# A nanobody against a DUF370 domain-containing protein

The target was a DUF370 domain-containing protein from Eubacteriales.

Target sequence: MNIYFYKIKIVWVIDLYLHLGGDEIVNIKDIVAIMDIEKTTLSPLTREFLKMAEEEGFIKTIIDGEIPKSFIVAYKNGMQVIYLSPLSVTTLYRRYKKLEMLRRQAIG

Starting nanobody, numbered sequentially rather than by an antibody scheme: QVQLQESGGGLVQAGGSLRLSCAASGSISGLYEGTWYRQAPGKQREWVATMLIKSQLVYASSVEGRFTLSRDNAKNTVYLQMNSLKPEDTAVYYCNLDADYGEYWGQGTQVTVSS

Predicted complex (target, then binder):
């Protein structure tokens, strides 16, 4: 019953931003993937992908001096950006899922 | 270490107002989201309102138009102004702050709205 009212209200399109750490935010509609650095760089393909992205200038390190735990692939205005975040994938997915739930349920 | 303290609860007549405060006792650097939840006896905890990054404010339909979020960054405090209170708003209200390196919860403040 209450869920029905929330779903009606969240039909409104709201720009929601995921906080990646520090002062960096990204619109959730622009996110392609959120990846664990330690686990995915066990694959040589991932290491090569990140190396090429760095060489092409697509890497944005969120907090200099912090060891990145995750990378976020985003596509905004025809441009690919790969953020290196000190936040864990677990933290970022928890926030992402909360934002998606709020988008579906909230009146903004 | 960050600790949250809710305050401002109490007993109020229907139609009245209360302002809840959620104050952080430690340093919170960077951006954060603030959320209020409430839980009435025998019920599951329910989302009330969230202040998102970029200061977007979103409210549950049951409180829209009656409750207002605000923030005082100098005091690391998030407020919930509750107007036109109804007996159905009776609950323990919990504050949640979600920041860079941690999600923090307060212990709750009781709000009781009498007929």
């Amino acid at each position: 019953m209450n869920i029905y009212f929330y779903k009606i209200k969240i039909v409104w399109v709201i720009d929601l931003y995921l906080h990646l750490g520090g002062d960096e935010i990204v619109n959730i509609k622009d996110i392609v993937a959120i990846m664990d650095i330690e686990k995915t760089t066990l694959s040589p393909l991932t290491r090569e992908f990140l190396k090429m992205a760095e060489e092409e200038g697509f890497i944005k390190t969120i907090i200099d001096g912090e060891i990145p735990k995750s990378f976020i692939v985003a596509y905004k205005n025809g441009m690919q950006v790969i953020y290196l975040s000190p936040l864990s994938v677990t933290t970022l997915y928890r926030r992402y899922k909360k934002l998606e739930m709020l988008r579906r349920q909230a009146i903004g | 270490q960050v600790q949250l303290q809710e305050s401002g609860g109490g007993l109020v007549q229907a139609g009245g107002s209360l302002r809840l405060s959620c104050a952080a006792s430690g340093s919170i650097s960077g951006l954060y989201e603030g959320t209020w939840y409430r839980q009435a006896p025998g019920k599951q905890r329910e989302w009330v309102a969230t202040m998102l990054i970029k200061s977007q404010l979103v409210y549950a339909s049951s409180v829209e138009g009656r409750f207002t979020l605000s923030r005082d960054n100098a005091k690391n405090t998030v407020y919930l102004q509750m107007n036109s209170l109804k007996p159905e708003d009776t609950a323990v209200y919990y504050c949640n702050l979600d920041a860079d390196y941690g999600e923090y919860w307060g212990q709750g403040t009781q709000v009781t709205v009498s007929s």

All structures and binding outcomes here were predicted, with no affinity measurements behind them.

## 1. Y32S and V58F

The binder's Y32, in CDR1, had no steady contact, while V58, in CDR2, rested against target A106. The candidate with Y32S and V58F ranked better and became the parent sequence.

The pose shifted. S32 hydrogen-bonded to target H19, F58 packed against target L16 and L102, and binder E33 and D100 gained salt bridges to target K98 and R95. A larger hydrophobic group plausibly suited the two leucines, although neither mutation could be credited alone.

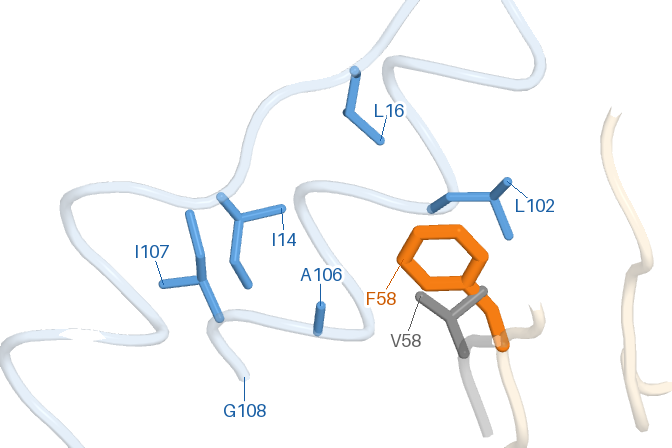
V58F near target L16, L102 and A106, with the old side chain gray, the new one orange and target residues blue. Here and below, any dashes link polar atoms that lie close in one sampled model; only those that persist from model to model count as bonds in the text.

## 2. L52W and F58Y

Both mutations lay in CDR2, where L52 touched the target's helical L99 and L102, and F58 touched L16 and L102. This candidate came out far behind in the prediction, and the parent sequence stayed.

No reliable pose emerged. Tryptophan may have been too bulky, or the tyrosine hydroxyl poorly accommodated among leucines.

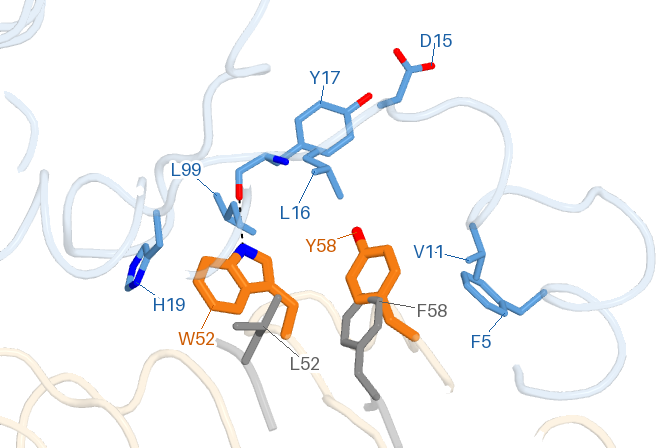
L52W and F58Y, with target residues including L16, H19 and L99.

## 3. D98E and Y101D

In CDR3, D98 formed salt bridges with target R94 and R95, and Y101 hydrogen-bonded to target E66. Combining D98E with Y101D ranked worse, so neither was kept.

E98 still paired with both arginines, but D101 found no steady partner, and binder D100 lost its bridge to R95. Glutamate's extra methylene may have disturbed the loop's fit despite conserving its charge.

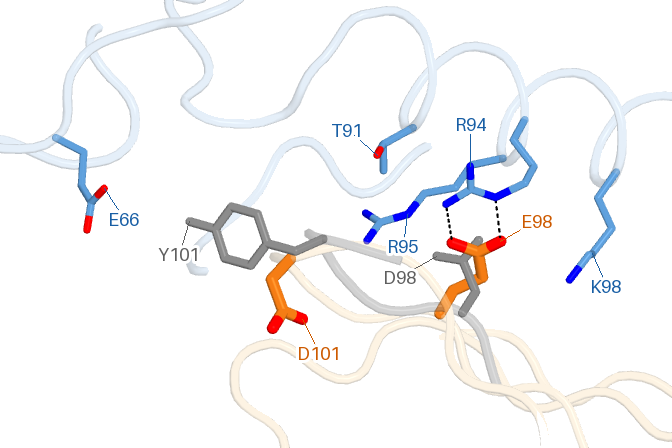
D98E and Y101D, with target E66, R94, R95 and K98.

## 4. L57T and D98E

L57T changed a CDR2 residue with no steady contact, while D98E again lengthened the acid facing target R94 and R95. The pair came out behind the parent sequence and was dropped.

T57 remained unengaged. E98 additionally reached target K98, yet binder D100 lost its contacts with target L87 and R95. An added salt bridge evidently did not guarantee a better interface overall.

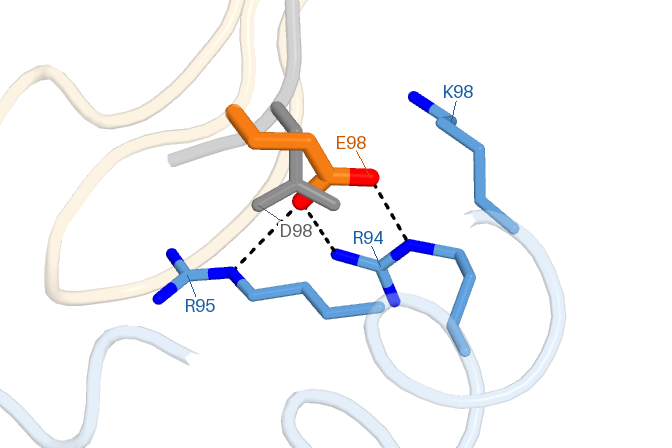
D98E beside target R94, R95 and K98.

## 5. K54L and D98E

K54, in CDR2, only grazed target I25. Its mutation to leucine accompanied D98E at the arginine pair. The candidate ranked worse, leaving the parent sequence in place.

L54 packed against target Y17 and I25, and E98 kept both bridges, but binder S32 lost target H19. The D100 bridge to R95 had now vanished in all three D98E candidates, suggesting that aspartate fitted this loop better, though D98E was never tested alone.

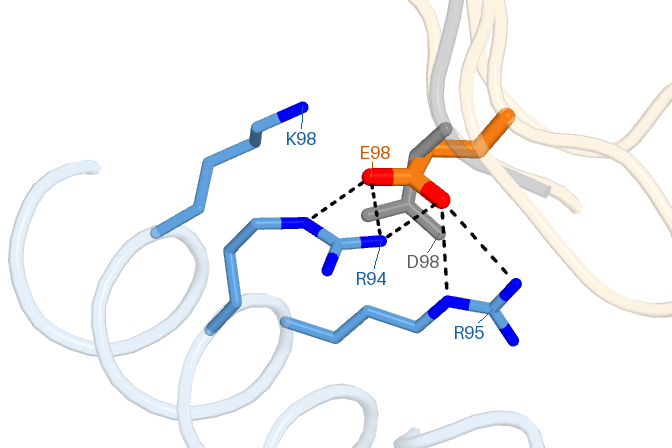
D98E with target R94, R95 and K98.

## 6. E33I and K54L

E33I removed the CDR1 acid paired with target K98, and K54L replaced the lysine brushing target I25. The ranking was essentially unchanged, and the parent sequence was retained.

I33 lay against target R95 and K98, and L54 against Y17 and I25, while binder T35 lost its hydrogen bond to K98. Arginine and lysine have nonpolar stems, so new packing may have offset the lost polar interactions.

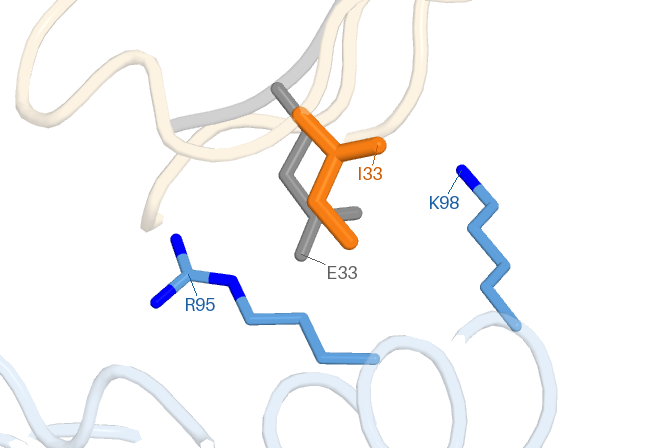
E33I beside target R95 and K98.

## 7. D98N and D100G

These mutations removed two CDR3 charges. D98 had bridged target R94 and R95; D100 had bridged R95, touched L87 and hydrogen-bonded through its backbone to T91. The prediction put the candidate behind, and it was discarded.

N98 and G100 made only glancing contacts. Neither could form a salt bridge, which probably left the target's basic helix less well complemented.

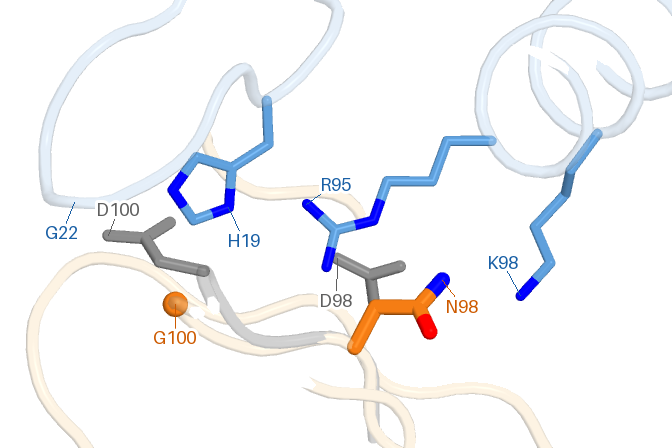
D100G and D98N near target H19, G22, R95 and K98, with the old binder laid onto the new pose.

## 8. I53V and Y101D

I53, in CDR2, packed against H19 on a target strand, and Y101, in CDR3, hydrogen-bonded to target E66. With I53V and Y101D, the candidate came out ahead in the prediction and became the parent sequence.

V53 still touched H19, and D101 had no steady contact, so the contacts did not explain the gain. Y101D had also appeared in candidate 3, making D98E the stronger suspect in that setback.

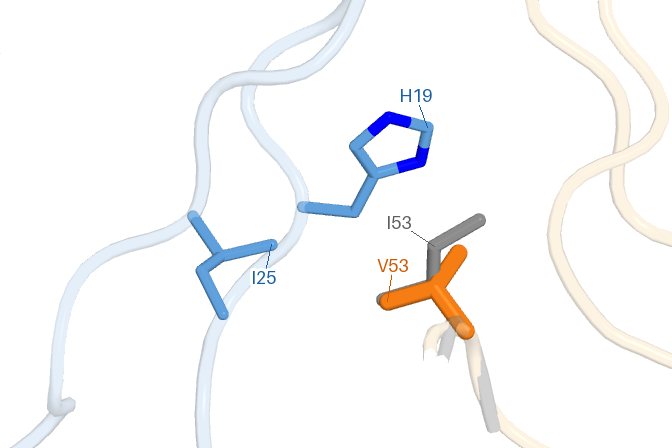
I53V beside target H19 and I25.

## 9. G30I and D98Y

G30I added a branched side chain where CDR1 skimmed target R95, and D98Y replaced the acid bridging R94 and R95. This combination ranked far worse and was not carried forward.

Its pose could not be predicted with confidence. Lost charge pairing, added bulk or the loss of glycine's flexibility could each have contributed.

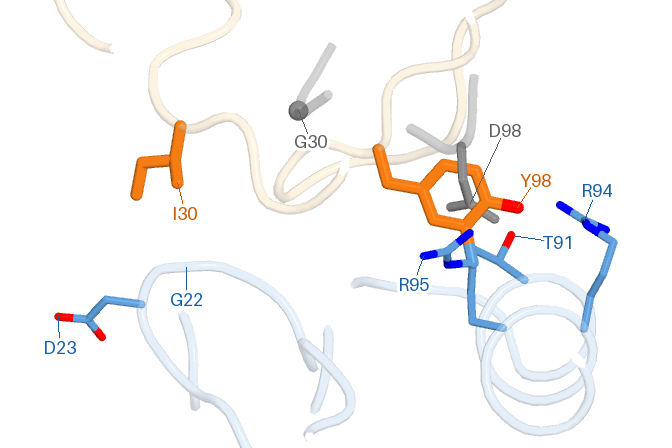
D98Y and G30I, with target G22, D23, T91, R94 and R95.

## 10. D98S and E103D

Both sites were in CDR3, with D98 pairing with target R94 and R95, and E103 resting against R94. The D98S and E103D candidate fell far behind in the prediction, so the parent sequence stood.

S98 scarcely reached the target, and binder D100 lost target L87 and R95. D103 did bridge both arginines, but an acid there apparently could not stand in for one at binder position 98.

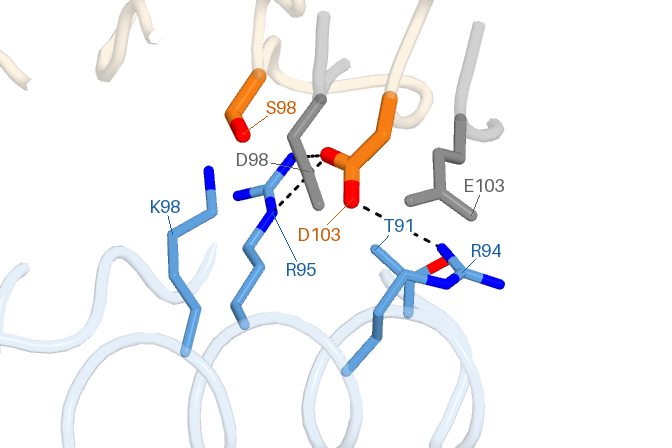
E103D and D98S near target T91, R94, R95 and K98.

## 11. F58I and N96P

The CDR2 ring of F58 lay against target L16 and L102, while N96, at the start of CDR3, hydrogen-bonded to target K98. Mutating them to isoleucine and proline gave a candidate that ranked far worse and was rejected.

I58 touched only target I14, and P96 had no steady contact. Binder S32 and T35 also lost their hydrogen bonds. Isoleucine may have been unable to span the leucines, and proline may have distorted the backbone.

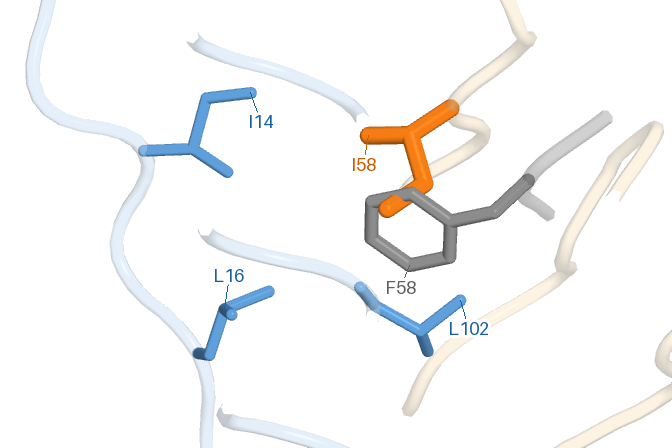
F58I near target I14, L16 and L102.

## 12. L52G and F58L

L52G removed the CDR2 side chain touching target L99 and L102, and F58L shrank the one touching L16 and L102. The candidate came out behind, and the parent sequence remained.

L58 preserved both contacts, whereas G52 held none, and binder S32 lost target H19. Reduced coverage of the hydrophobic patch was a likely cause.

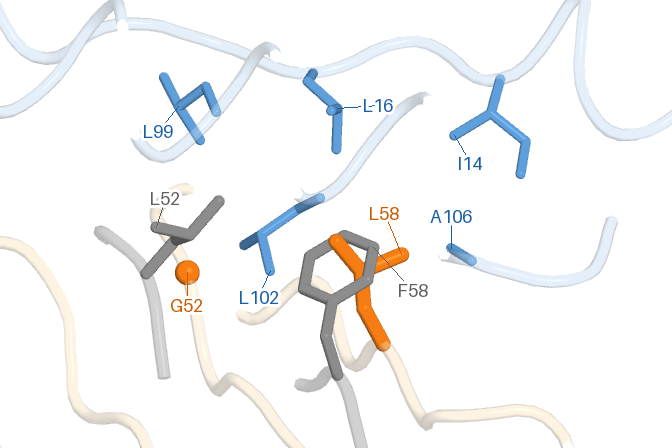
F58L and L52G, with target I14, L16, L99, L102 and A106.

## 13. S32N and E33I

In CDR1, S32 hydrogen-bonded to target H19 and E33 paired with target K98. Together, S32N and E33I ranked worse and were set aside.

N32 made no steady contact, I33 packed against target R95, and binder T35 lost its bond to K98. Since E33I had been tolerated in candidate 6, the lost serine bond seemed the likelier cause.

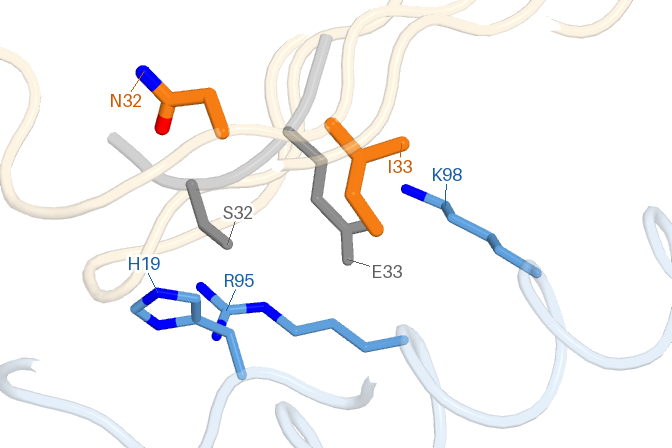
E33I and S32N near target H19, R95 and K98.

## 14. G30N and S32G

G30N altered the CDR1 glycine that grazed target R95, and S32G removed the hydroxyl bonded to target H19. The parent sequence was kept, as this candidate also ranked worse.

Neither new residue engaged the target steadily. The result again pointed to a useful serine hydrogen bond, although G30N may have shared the cost.

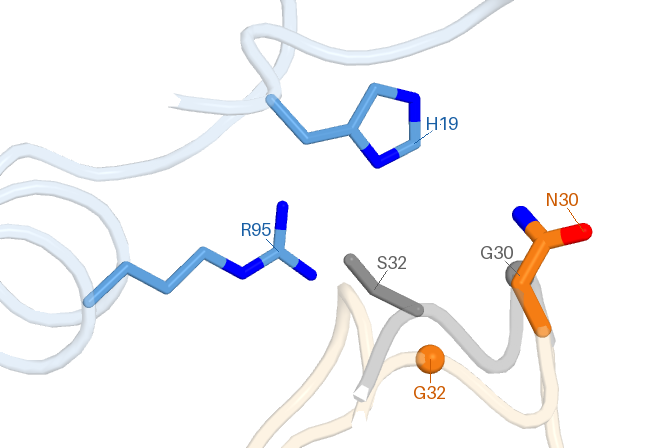
S32G and G30N with target H19 and R95.

## 15. V53F and G102Q

V53, in CDR2, touched target H19, and G102, in CDR3, lay in slight contact with target R94. The candidate carrying V53F and G102Q ranked better and took over as the parent sequence.

F53 spread across target H19, D23 and I25, while Q102 only brushed T91 and R94. Binder D101 gained a salt bridge to target K69, and S32 a hydrogen bond to R95; D100 traded its R95 bridge for a backbone hydrogen bond. The ring's broader packing and the rearranged CDR3 contacts may both have helped.

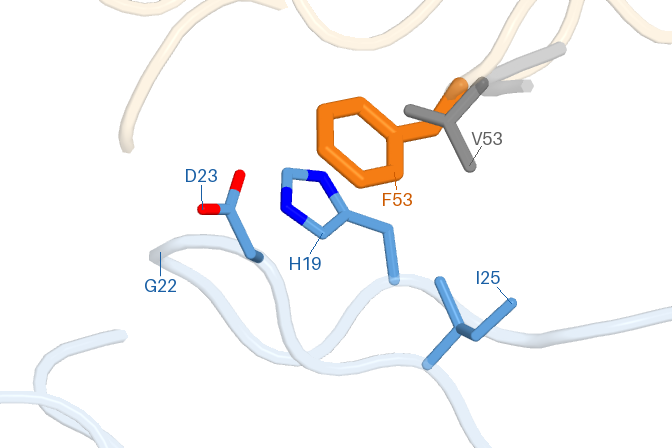
V53F beside target H19, G22, D23 and I25.

## 16. E33I and L52V

E33, in CDR1, touched target R95 and bridged K98, while L52, in CDR2, packed against target L99 and L102. E33I with L52V came out about level in the prediction, and the parent sequence was retained.

I33 packed against R95 and K98, and V52 kept only L99. Binder T35 lost its bond to target K98, but binder D98 gained a bridge to that lysine, perhaps compensating.

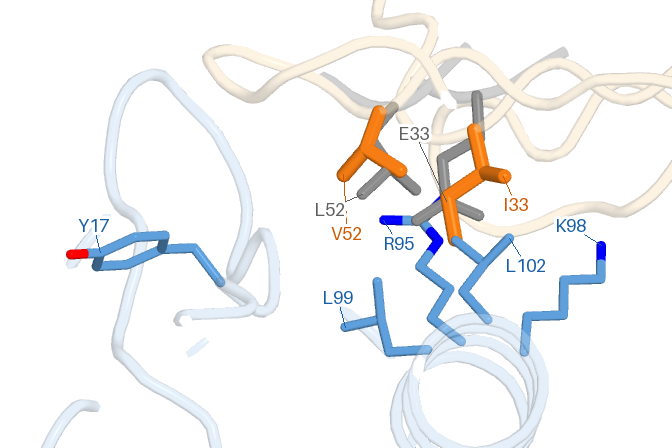
E33I and L52V near target R95, K98, L99 and L102.

## The resulting design

Candidate 15 was the best overall, carrying Y32S, I53F, V58F, Y101D and G102Q relative to the start. It ranked far better than the starting nanobody, with a confidently predicted interface.

Final sequence: QVQLQESGGGLVQAGGSLRLSCAASGSISGLSEGTWYRQAPGKQREWVATMLFKSQLFYASSVEGRFTLSRDNAKNTVYLQMNSLKPEDTAVYYCNLDADDQEYWGQGTQVTVSS

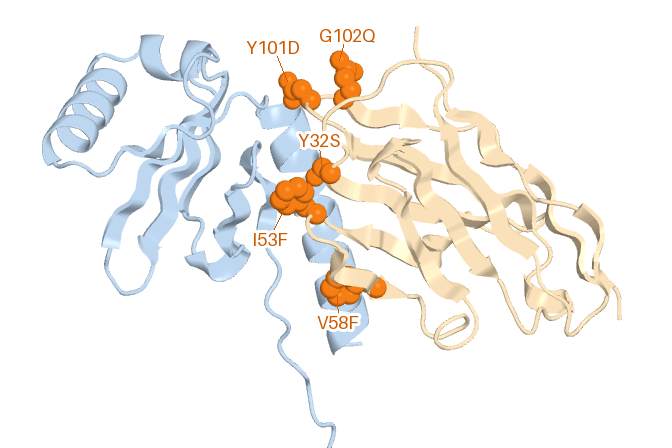
The final complex, with the target pale blue, the binder pale orange and side chains differing from the start as orange spheres.

## What the target wants from a binder

The predictions favored acidic and polar groups facing the target's basic helix. Binder D98 paired with target R94 and R95, and every candidate replacing it ranked worse, even with glutamate. Binder E33, T35 and N96 engaged target K98, although isoleucine at 33 could be tolerated. Binder D101 ultimately paired with target K69 and hydrogen-bonded to S88 and T91.

They also favored hydrophobic cover around target L102, supplied by binder L52, F58, T50 and framework W47, with F58 extending to target I14 and L16. At target H19, the preferred combination was a small hydrogen-bonding serine at binder position 32 and phenylalanine at 53.

Mutations to avoid, on this computed evidence, included replacing D98, S32 or F58, putting glycine or tryptophan at 52, and introducing proline at 96. Because all mutations came in pairs, these single-position preferences remained inferences.